Scientist: One isoleucine sits in a loop of Immunity protein 35 from Agrococcus, where our starting antibody Fv meets both its side chain and its backbone.

The target is MDAEREASPGISRERALEIVRLMLDALEAQSGARYAIFDGERGIDGILDHGDVWIVVWNAADFVATGDARRMLIGAGPYLVAKDDGAVAMLPSAFPVDEGVSRWRASRGR

The starting Fv is VH: DVKLVESGGGLVKLGGSLKLSCAASGFTLSNYGMSWVRQTPEKRLELVATIFPLGGTTYHPDTMKGRFTISRDNAKNTLYLQMSSLKSEDTALYYCARGRYWLYYPFDYWGQGTTLTVSS VL: DVVMTQTPLSLPVSLGDPASISCRSSQSVLNPLGNEFLHWYLQKPGQSPKLLIYKVSNRFSGVPDKFSGSGSGTDFTLKISRVEAEDQGVYFCSQVDGADATFGGGTKLEIK

Structure prediction before any mutation:
């Protein structure tokens, strides 16, 4: 019995993954490329609990599947999903995740 | 402030080995894509290797693969290039360069370089 | 397999004149997310390369506004509005494709 499930109000881990898959589907429709969320293989977790947000890490499907760096999509920032209301944003790849989240929080509080 | 300081270059015979180091300060090395870029005697720039923050993923162009290995020591904030089976065309000035952030890839800071000379 | 071709290879310029450097790639640098990772570097005599322009047209911190970048797809240009002695050196363009980065052969700018 997992005692912590009832203590997670708002957007669940599973819902955040679903939201981001829909965002990736829309990107795929625009570009014709294929994208995937990391699955923990090769030491890269696809979703991180960052307090009040989920961080979902993704890239080109070929890179996720193979680890072949020639297939890597440069400029693919992680998605942020707010736990309270499900707001979603792609963070800039130019910043470390902590800084990207901080910038997103600041823009929201205005 | 961001600083990158290469060391370990020198004169090496054909087929020899050498390990280059790059000491980083002013930033956490493991949060950035880090590369070795060499400048040949003809002044051409060539990517040698890259290590990414994402799972420690590495890349080596085919001409370097199997002979050169990029690595880092996060505790020392230091990047390395292990080179083996050295050839005369490996003679160059070797730079350590920082990719700007996660998967974002101009080289925004470069070191001063360390020279490798491969003699016959 | 992306080849970056710069023209001219040598660019003698009178002090105070404008300068223009061309960079062409063998294939489009536009990626699936709509980004063009095309960059310009300056290597002054005796120095390491320094970033000038990133993503076609963005000046790096501390770069004077006399430097400007433009272009799209396969054709890119670096312009210098008024050349000064400290602008001498070799200018390199570069593109990123996956984890690989390739550089142009360089354009040497000299005051004549």
């Amino acid at each position: 019995m997992d005692a912590e499930r009832e203590a997670s109000p708002g957007i669940s881990r599973e819902r955040a993954l679903e939201i981001v898959r829909l965002m990736l589907d829309a990107l795929e429709a625009q570009s014709g490329a294929r994208y995937a969320i990391f699955d923990g293989e090769r030491g890269i977790d696809g979703i991180l609990d960052h307090g009040d947000v989920w961080i979902v890490v993704w890239n080109a499907a070929d890179f996720v599947a193979t680890g072949d760096a020639r297939r890597m999509l440069i400029g693919a920032g992680p998605y942020l999903v707010a736990k309270d209301d499900g707001a979603v944003a792609m963070l800039p790849s130019a910043f470390p995740v902590d800084e990207g989240v901080s910038r997103w929080r600041a823009s929201r509080g205005r | 402030d961001v600083k990158l300081v290469e060391s370990g270059g020198g004169l090496v015979k054909l087929g020899g080995s050498l390990k280059l180091s790059c000491a980083a300060s002013g930033f956490t090395l493991s949060n950035y894509g880090m590369s070795w870029v060499r400048q040949t005697p003809e002044k051409r720039l060539e990517l040698v290797a890259t290590i990414f923050p994402l799972g420690g993923t590495t890349y080596h162009p085919d001409t370097m693969k199997g002979r050169f290995t990029i690595s880092r020591d996060n505790a020392k904030n230091t990047l390395y290039l292990q080179m083996s089976s050295l050839k005369s065309e490996d003679t160059a000035l070797y730079y350590c360069a920082r990719g700007r952030y996660w998967l974002y890839y101009p080289f925004d800071y470069w070191g001063q370089g360390t020279t490798l000379t491969v003699s016959s | 397999d992306v080849v970056m071709t710069q023209t001219p290879l040598s660019l003698p310029v009178s002090l105070g004149d404008p300068a223009s450097i061309s960079c062409r790639s063998s294939q489009s640098v536009l990626n699936p997310l709509g980004n063009e990772f095309l960059h310009w570097y300056l290597q002054k005599p005796g120095q390491s390369p320094k970033l000038l322009i990133y993503k076609v047209s963005n000046r790096f911190s501390g770069v004077p506004d006399k430097f400007s970048g433009s272009g799209s797809g396969t054709d890119f240009t670096l312009k210098i509005s008024r050349v000064e002695a400290e602008d001498q050196g070799v200018y390199f363009c570069s593109q990123v494709d996956g984890a690989d980065a390739t550089f142009g052969g360089g354009t040497k700018l000299e005051i004549k």

Colleague: That is I74. Binder residues carry HC or LC for heavy or light chain, numbered sequentially along each, and the rest are the target's. The structures and binding effects are all computed, so treat them as plausible estimates rather than measurements.

Scientist: What does HC F52K/L54R/Y101W with LC L33S do?

Colleague: The calculation strongly disfavors it and yields no reliable pose. In CDR-H2, HC F52 normally rests on M72, and HC L54 on F38 and I44. HC Y101 covers F95 and P96, while LC L33 meets W58, L73 and A76. Putting charged or polar groups on three hydrophobic patches probably hurts, though no mutation is isolated.

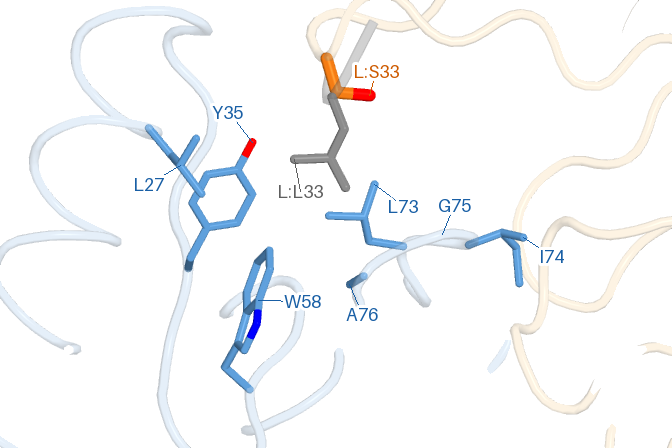
LC L33S overlaid on the earlier pose near W58, L73 and A76, with the old side chain gray, the new one orange and target residues blue. Each close-up shows one of several predicted models, with close polar atoms joined by dashes; a bond that most other predictions lack is treated as absent in the text.

Scientist: And HC Y59T alone?

Colleague: Computed binding goes down. The CDR-H2 tyrosine lies against A69 and R70 in a target helix, whereas threonine keeps only A69. It seems too short to reach the arginine.

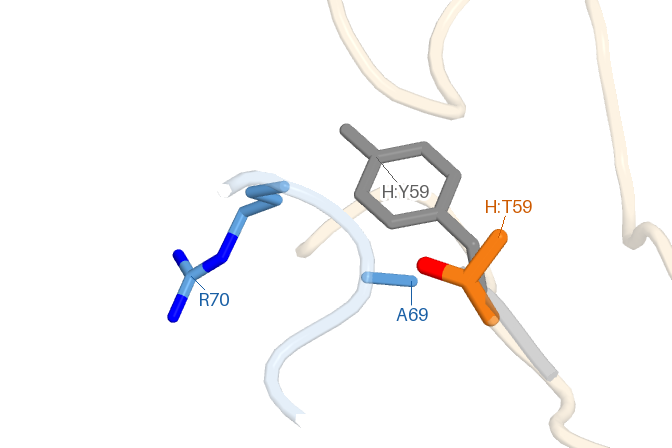
HC Y59T beside A69 and R70.

Scientist: How about HC L54I/Y59D/Y104I with LC P32T?

Colleague: The predicted effect is strongly negative, with no trustworthy pose. The variant removes that same tyrosine, reshapes the leucine on F38 and I44, and replaces LC P32, which touches A33 and L73. HC Y104 only grazes the target to begin with. The blame can't be divided.

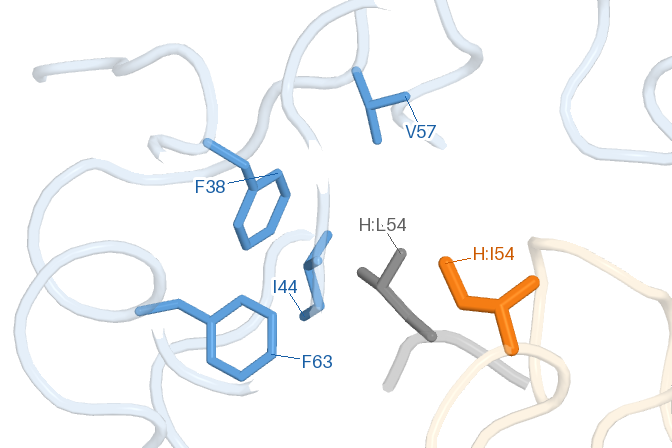
HC L54I overlaid on the earlier pose near F38, I44 and F63.

Scientist: What happens with HC Y101L?

Colleague: It is expected to be a weaker binder. Leucine at this CDR-H3 position still meets F95 and P96, as tyrosine does, so the contacts don't explain the drop.

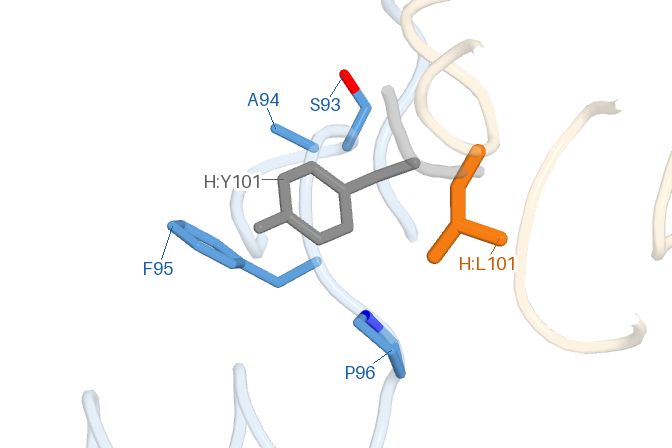
HC Y101L beside F95 and P96.

Scientist: And HC L54I/Y104P with LC G98Y?

Colleague: The calculation disfavors it. HC I54 keeps I44 but loses F38, and HC P104 merely brushes I74. The new CDR-L3 tyrosine reaches R70, R71 and M72, but neighboring LC A99 loses its backbone hydrogen bond to A69. Those losses may outweigh the added packing.

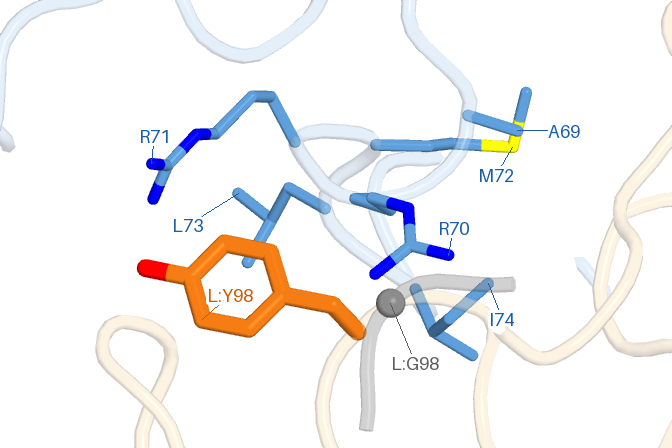
LC G98Y beside R70, R71 and M72.

Scientist: What about LC N31V?

Colleague: Computed binding falls sharply, and the pose becomes uncertain. This CDR-L1 asparagine hydrogen-bonds to the backbone of I74, which a valine side chain cannot do. As the only mutation, it suggests that this bond anchors the loop.

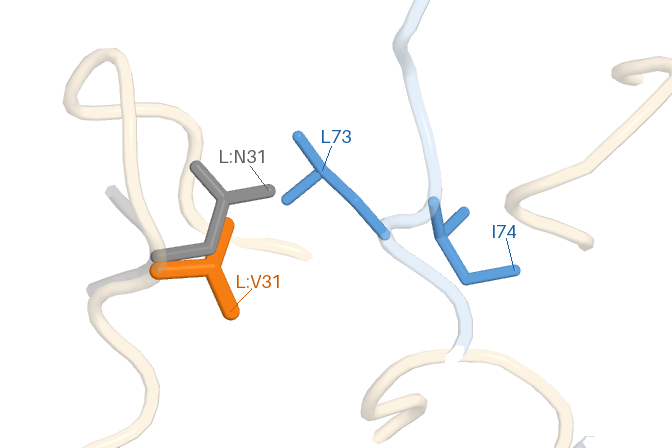
LC N31V overlaid on the earlier pose near L73 and I74.

Scientist: How does HC F52V/T57L/Y101I/Y104M fare?

Colleague: Its predicted effect is negative. HC L57 adds G67 to its F63 contact, HC M104 reaches M72, and HC I101 stays on F95 and P96. However, HC V52 hardly reaches M72, and HC Y59 loses A69. The new contacts may not make up for the missing phenylalanine ring.

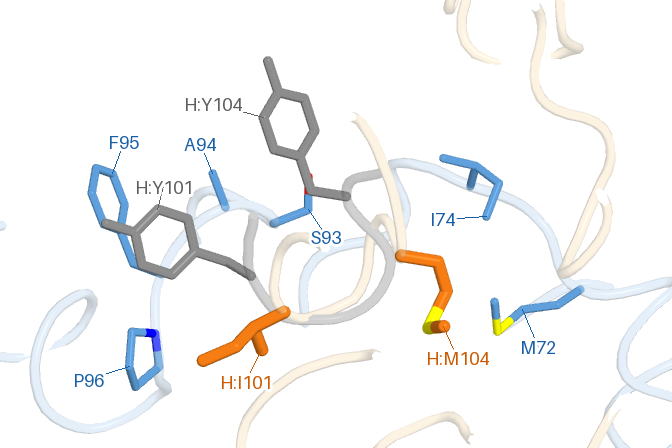
HC Y101I/Y104M near M72, F95 and P96.

Scientist: And HC T57I/R100Q with LC F37Y?

Colleague: The calculation favors it, and it becomes the running best. HC I57 meets F63 as threonine does, but with a fully nonpolar side chain that plausibly suits the ring better. HC Q100 settles against A94, where arginine has no steady contact. LC Y37 keeps I74 and gives up G75. Any of the three could contribute.

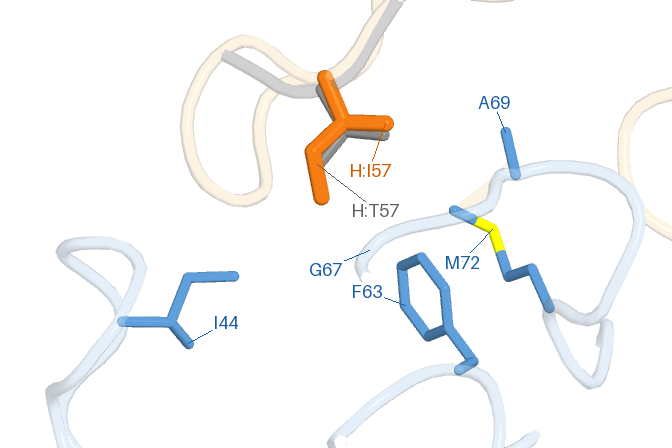
HC T57I near F63, A69 and M72.

Scientist: On that background, what does HC Y32F/Y101S/Y104G with LC D97H do?

Colleague: Computed binding goes up, so all four carry into the running best. HC S101 retains F95 and P96, adds A94, and hydrogen-bonds to the F95 backbone. HC F32 and HC N31 now touch P96, and HC W102 reaches V97. Neither HC G104 nor LC H97 has a steady contact. Smaller side chains may let CDR-H3 sit closer, but the credit belongs to the set.

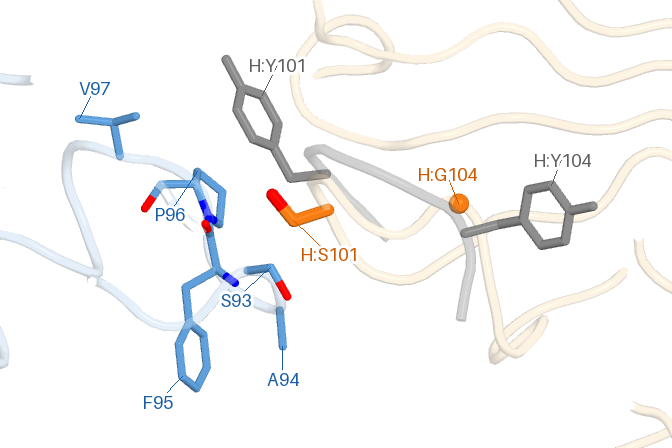
HC Y101S/Y104G near A94, F95 and P96.

Scientist: What about HC L54R/L103I with LC P32I/Y37H?

Colleague: This variant is expected to be a much weaker binder. HC R54 trades packing on F38 and I44 for a salt bridge to D45. HC I103 keeps I74 but loses S93, and HC W102 loses its backbone hydrogen bond to S93. LC I32 shifts from A33 to S31 while keeping L73, and LC H37 stays on I74. The salt bridge apparently cannot offset the losses.

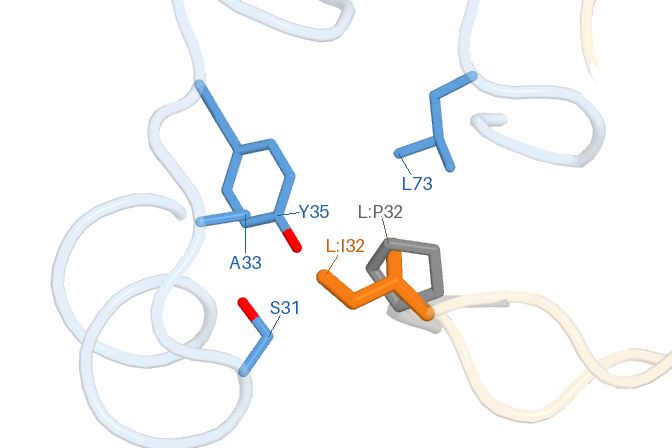
LC P32I beside S31, A33 and L73.

Scientist: And LC G98S by itself?

Colleague: The predicted effect is positive, making it the running best. Glycine only skims the target, while serine hydrogen-bonds to the backbone of A69, R70 and M72. LC A99 gives up its bond to A69, but HC L103 gains a backbone bond to S93, and HC I57 reaches A69 and M72. A small hydroxyl seems to fit where the helix ends and its backbone groups are available.

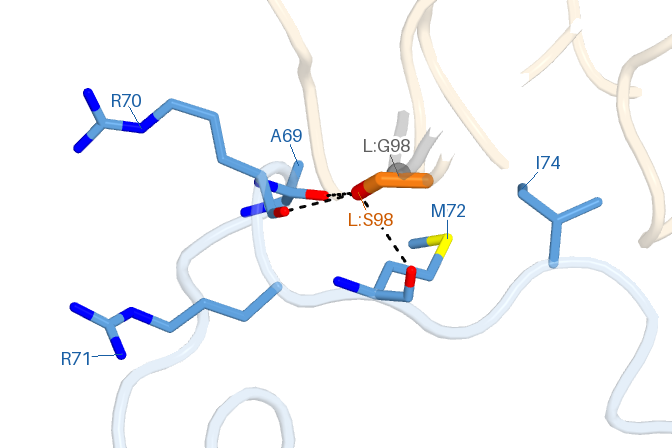
LC G98S beside A69, R70 and M72.

Scientist: How about HC F52W/G55D/Y59W with LC Y37L?

Colleague: It is heavily disfavored by the calculation, with no dependable pose. The tryptophans might crowd the surfaces that HC F52 and HC Y59 cover, M72 and I74 for one, A69 and R70 for the other. The variant also puts a charge near I44 and removes the LC ring on I74, so the cause stays open.

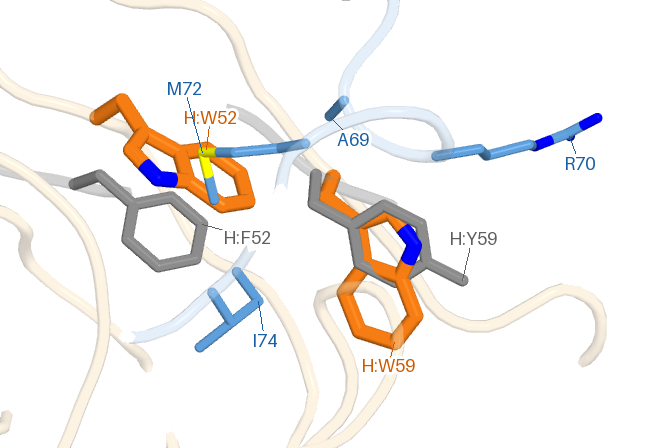
HC F52W/Y59W near A69, R70, M72 and I74.

Scientist: What does HC S101T do?

Colleague: Computed binding drops. Threonine still touches A94, F95 and P96, but the hydrogen bond to the F95 backbone disappears. HC F52 also loses I74, and HC I57 loses A69 and M72. The extra methyl may turn the hydroxyl away from its partner.

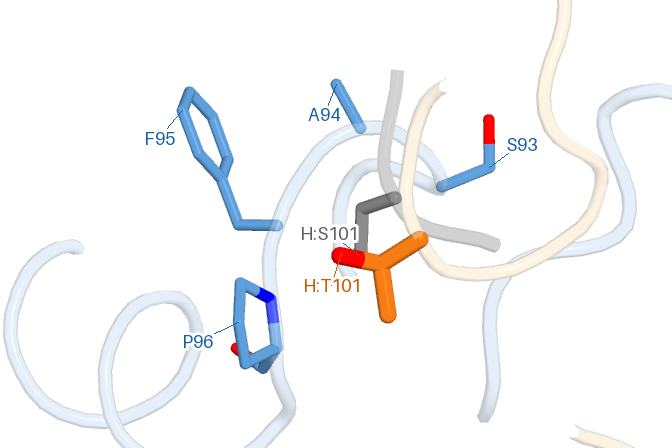
HC S101T beside A94, F95 and P96.

Scientist: And HC L54M/Y59Q with LC P32M/S98D?

Colleague: Expect a far weaker binder. HC M54 keeps I44 but loses F38 and F63, and HC Q59 loses R70. LC D98 lies against R70 without serine's backbone bonds. LC M32 adds A33, but that seems little compensation for weakening three positions.

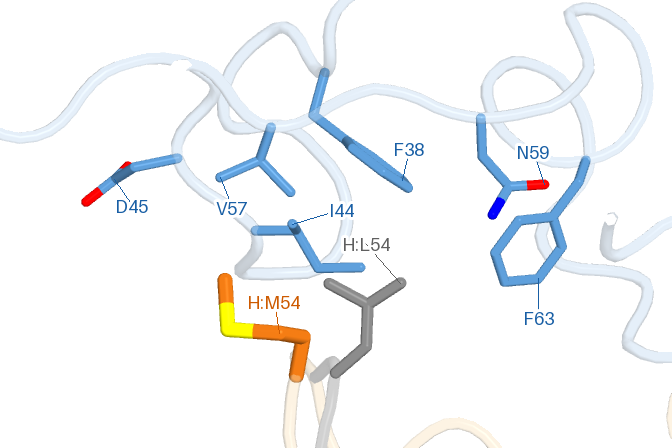
HC L54M near F38, I44 and F63.

Scientist: What about HC L54H/G55V with LC L33S/S98W?

Colleague: The predicted effect is severely negative, and no convincing pose emerges. Both leucines on hydrophobic patches become more polar, valine adds bulk near I44, and tryptophan replaces the serine bonded to the target backbone. Each is a plausible liability.

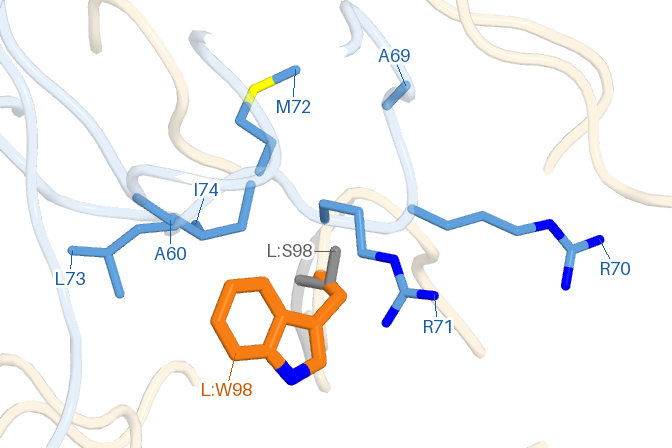
LC S98W overlaid on the earlier pose near A69, R70 and M72.

Scientist: Which design comes out on top?

Colleague: The one with HC Y32F/T57I/R100Q/Y101S/Y104G and LC F37Y/D97H/G98S. It is expected to bind far more strongly than the start, and its modelled interface is confident.

Its sequence is VH: DVKLVESGGGLVKLGGSLKLSCAASGFTLSNFGMSWVRQTPEKRLELVATIFPLGGITYHPDTMKGRFTISRDNAKNTLYLQMSSLKSEDTALYYCARGQSWLGYPFDYWGQGTTLTVSS VL: DVVMTQTPLSLPVSLGDPASISCRSSQSVLNPLGNEYLHWYLQKPGQSPKLLIYKVSNRFSGVPDKFSGSGSGTDFTLKISRVEAEDQGVYFCSQVHSADATFGGGTKLEIK

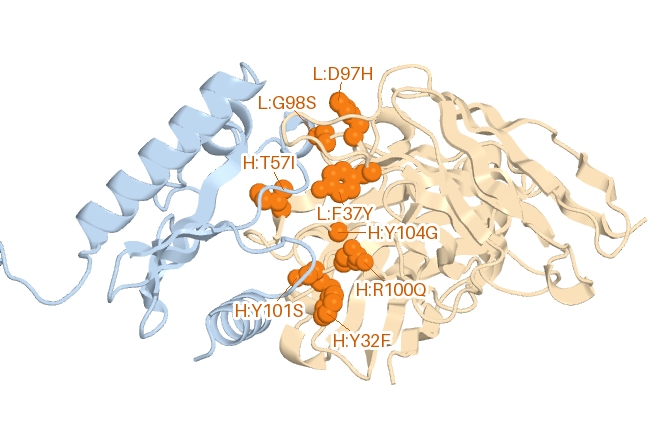
The whole final complex, with the target pale blue, the binder pale orange and side chains that differ from the start as orange spheres.

Scientist: So what does this target want from a binder?

Colleague: The predictions favor small polar side chains that bond to its backbone: LC N31 at I74, LC S98 at A69, R70 and M72, and HC S101 at F95. Single mutations support each. HC W102 and HC L103 add backbone bonds to S93.

Around those anchors, they favor hydrophobic packing: HC F52 on M72 and I74, HC L54 on F38, I44 and F63, HC I57 on F63, and LC L33 on W58 and L73, with LC Y37 on I74. That evidence comes from combined mutations and is less certain. R70 suits the long ring of HC Y59 and a salt bridge from HC D62.

They argue against shortening HC Y59, removing the LC N31 amide, or enlarging HC S101 even by a methyl. More tentatively, avoid bulk or charge at LC 98 and polar replacements on the hydrophobic patches.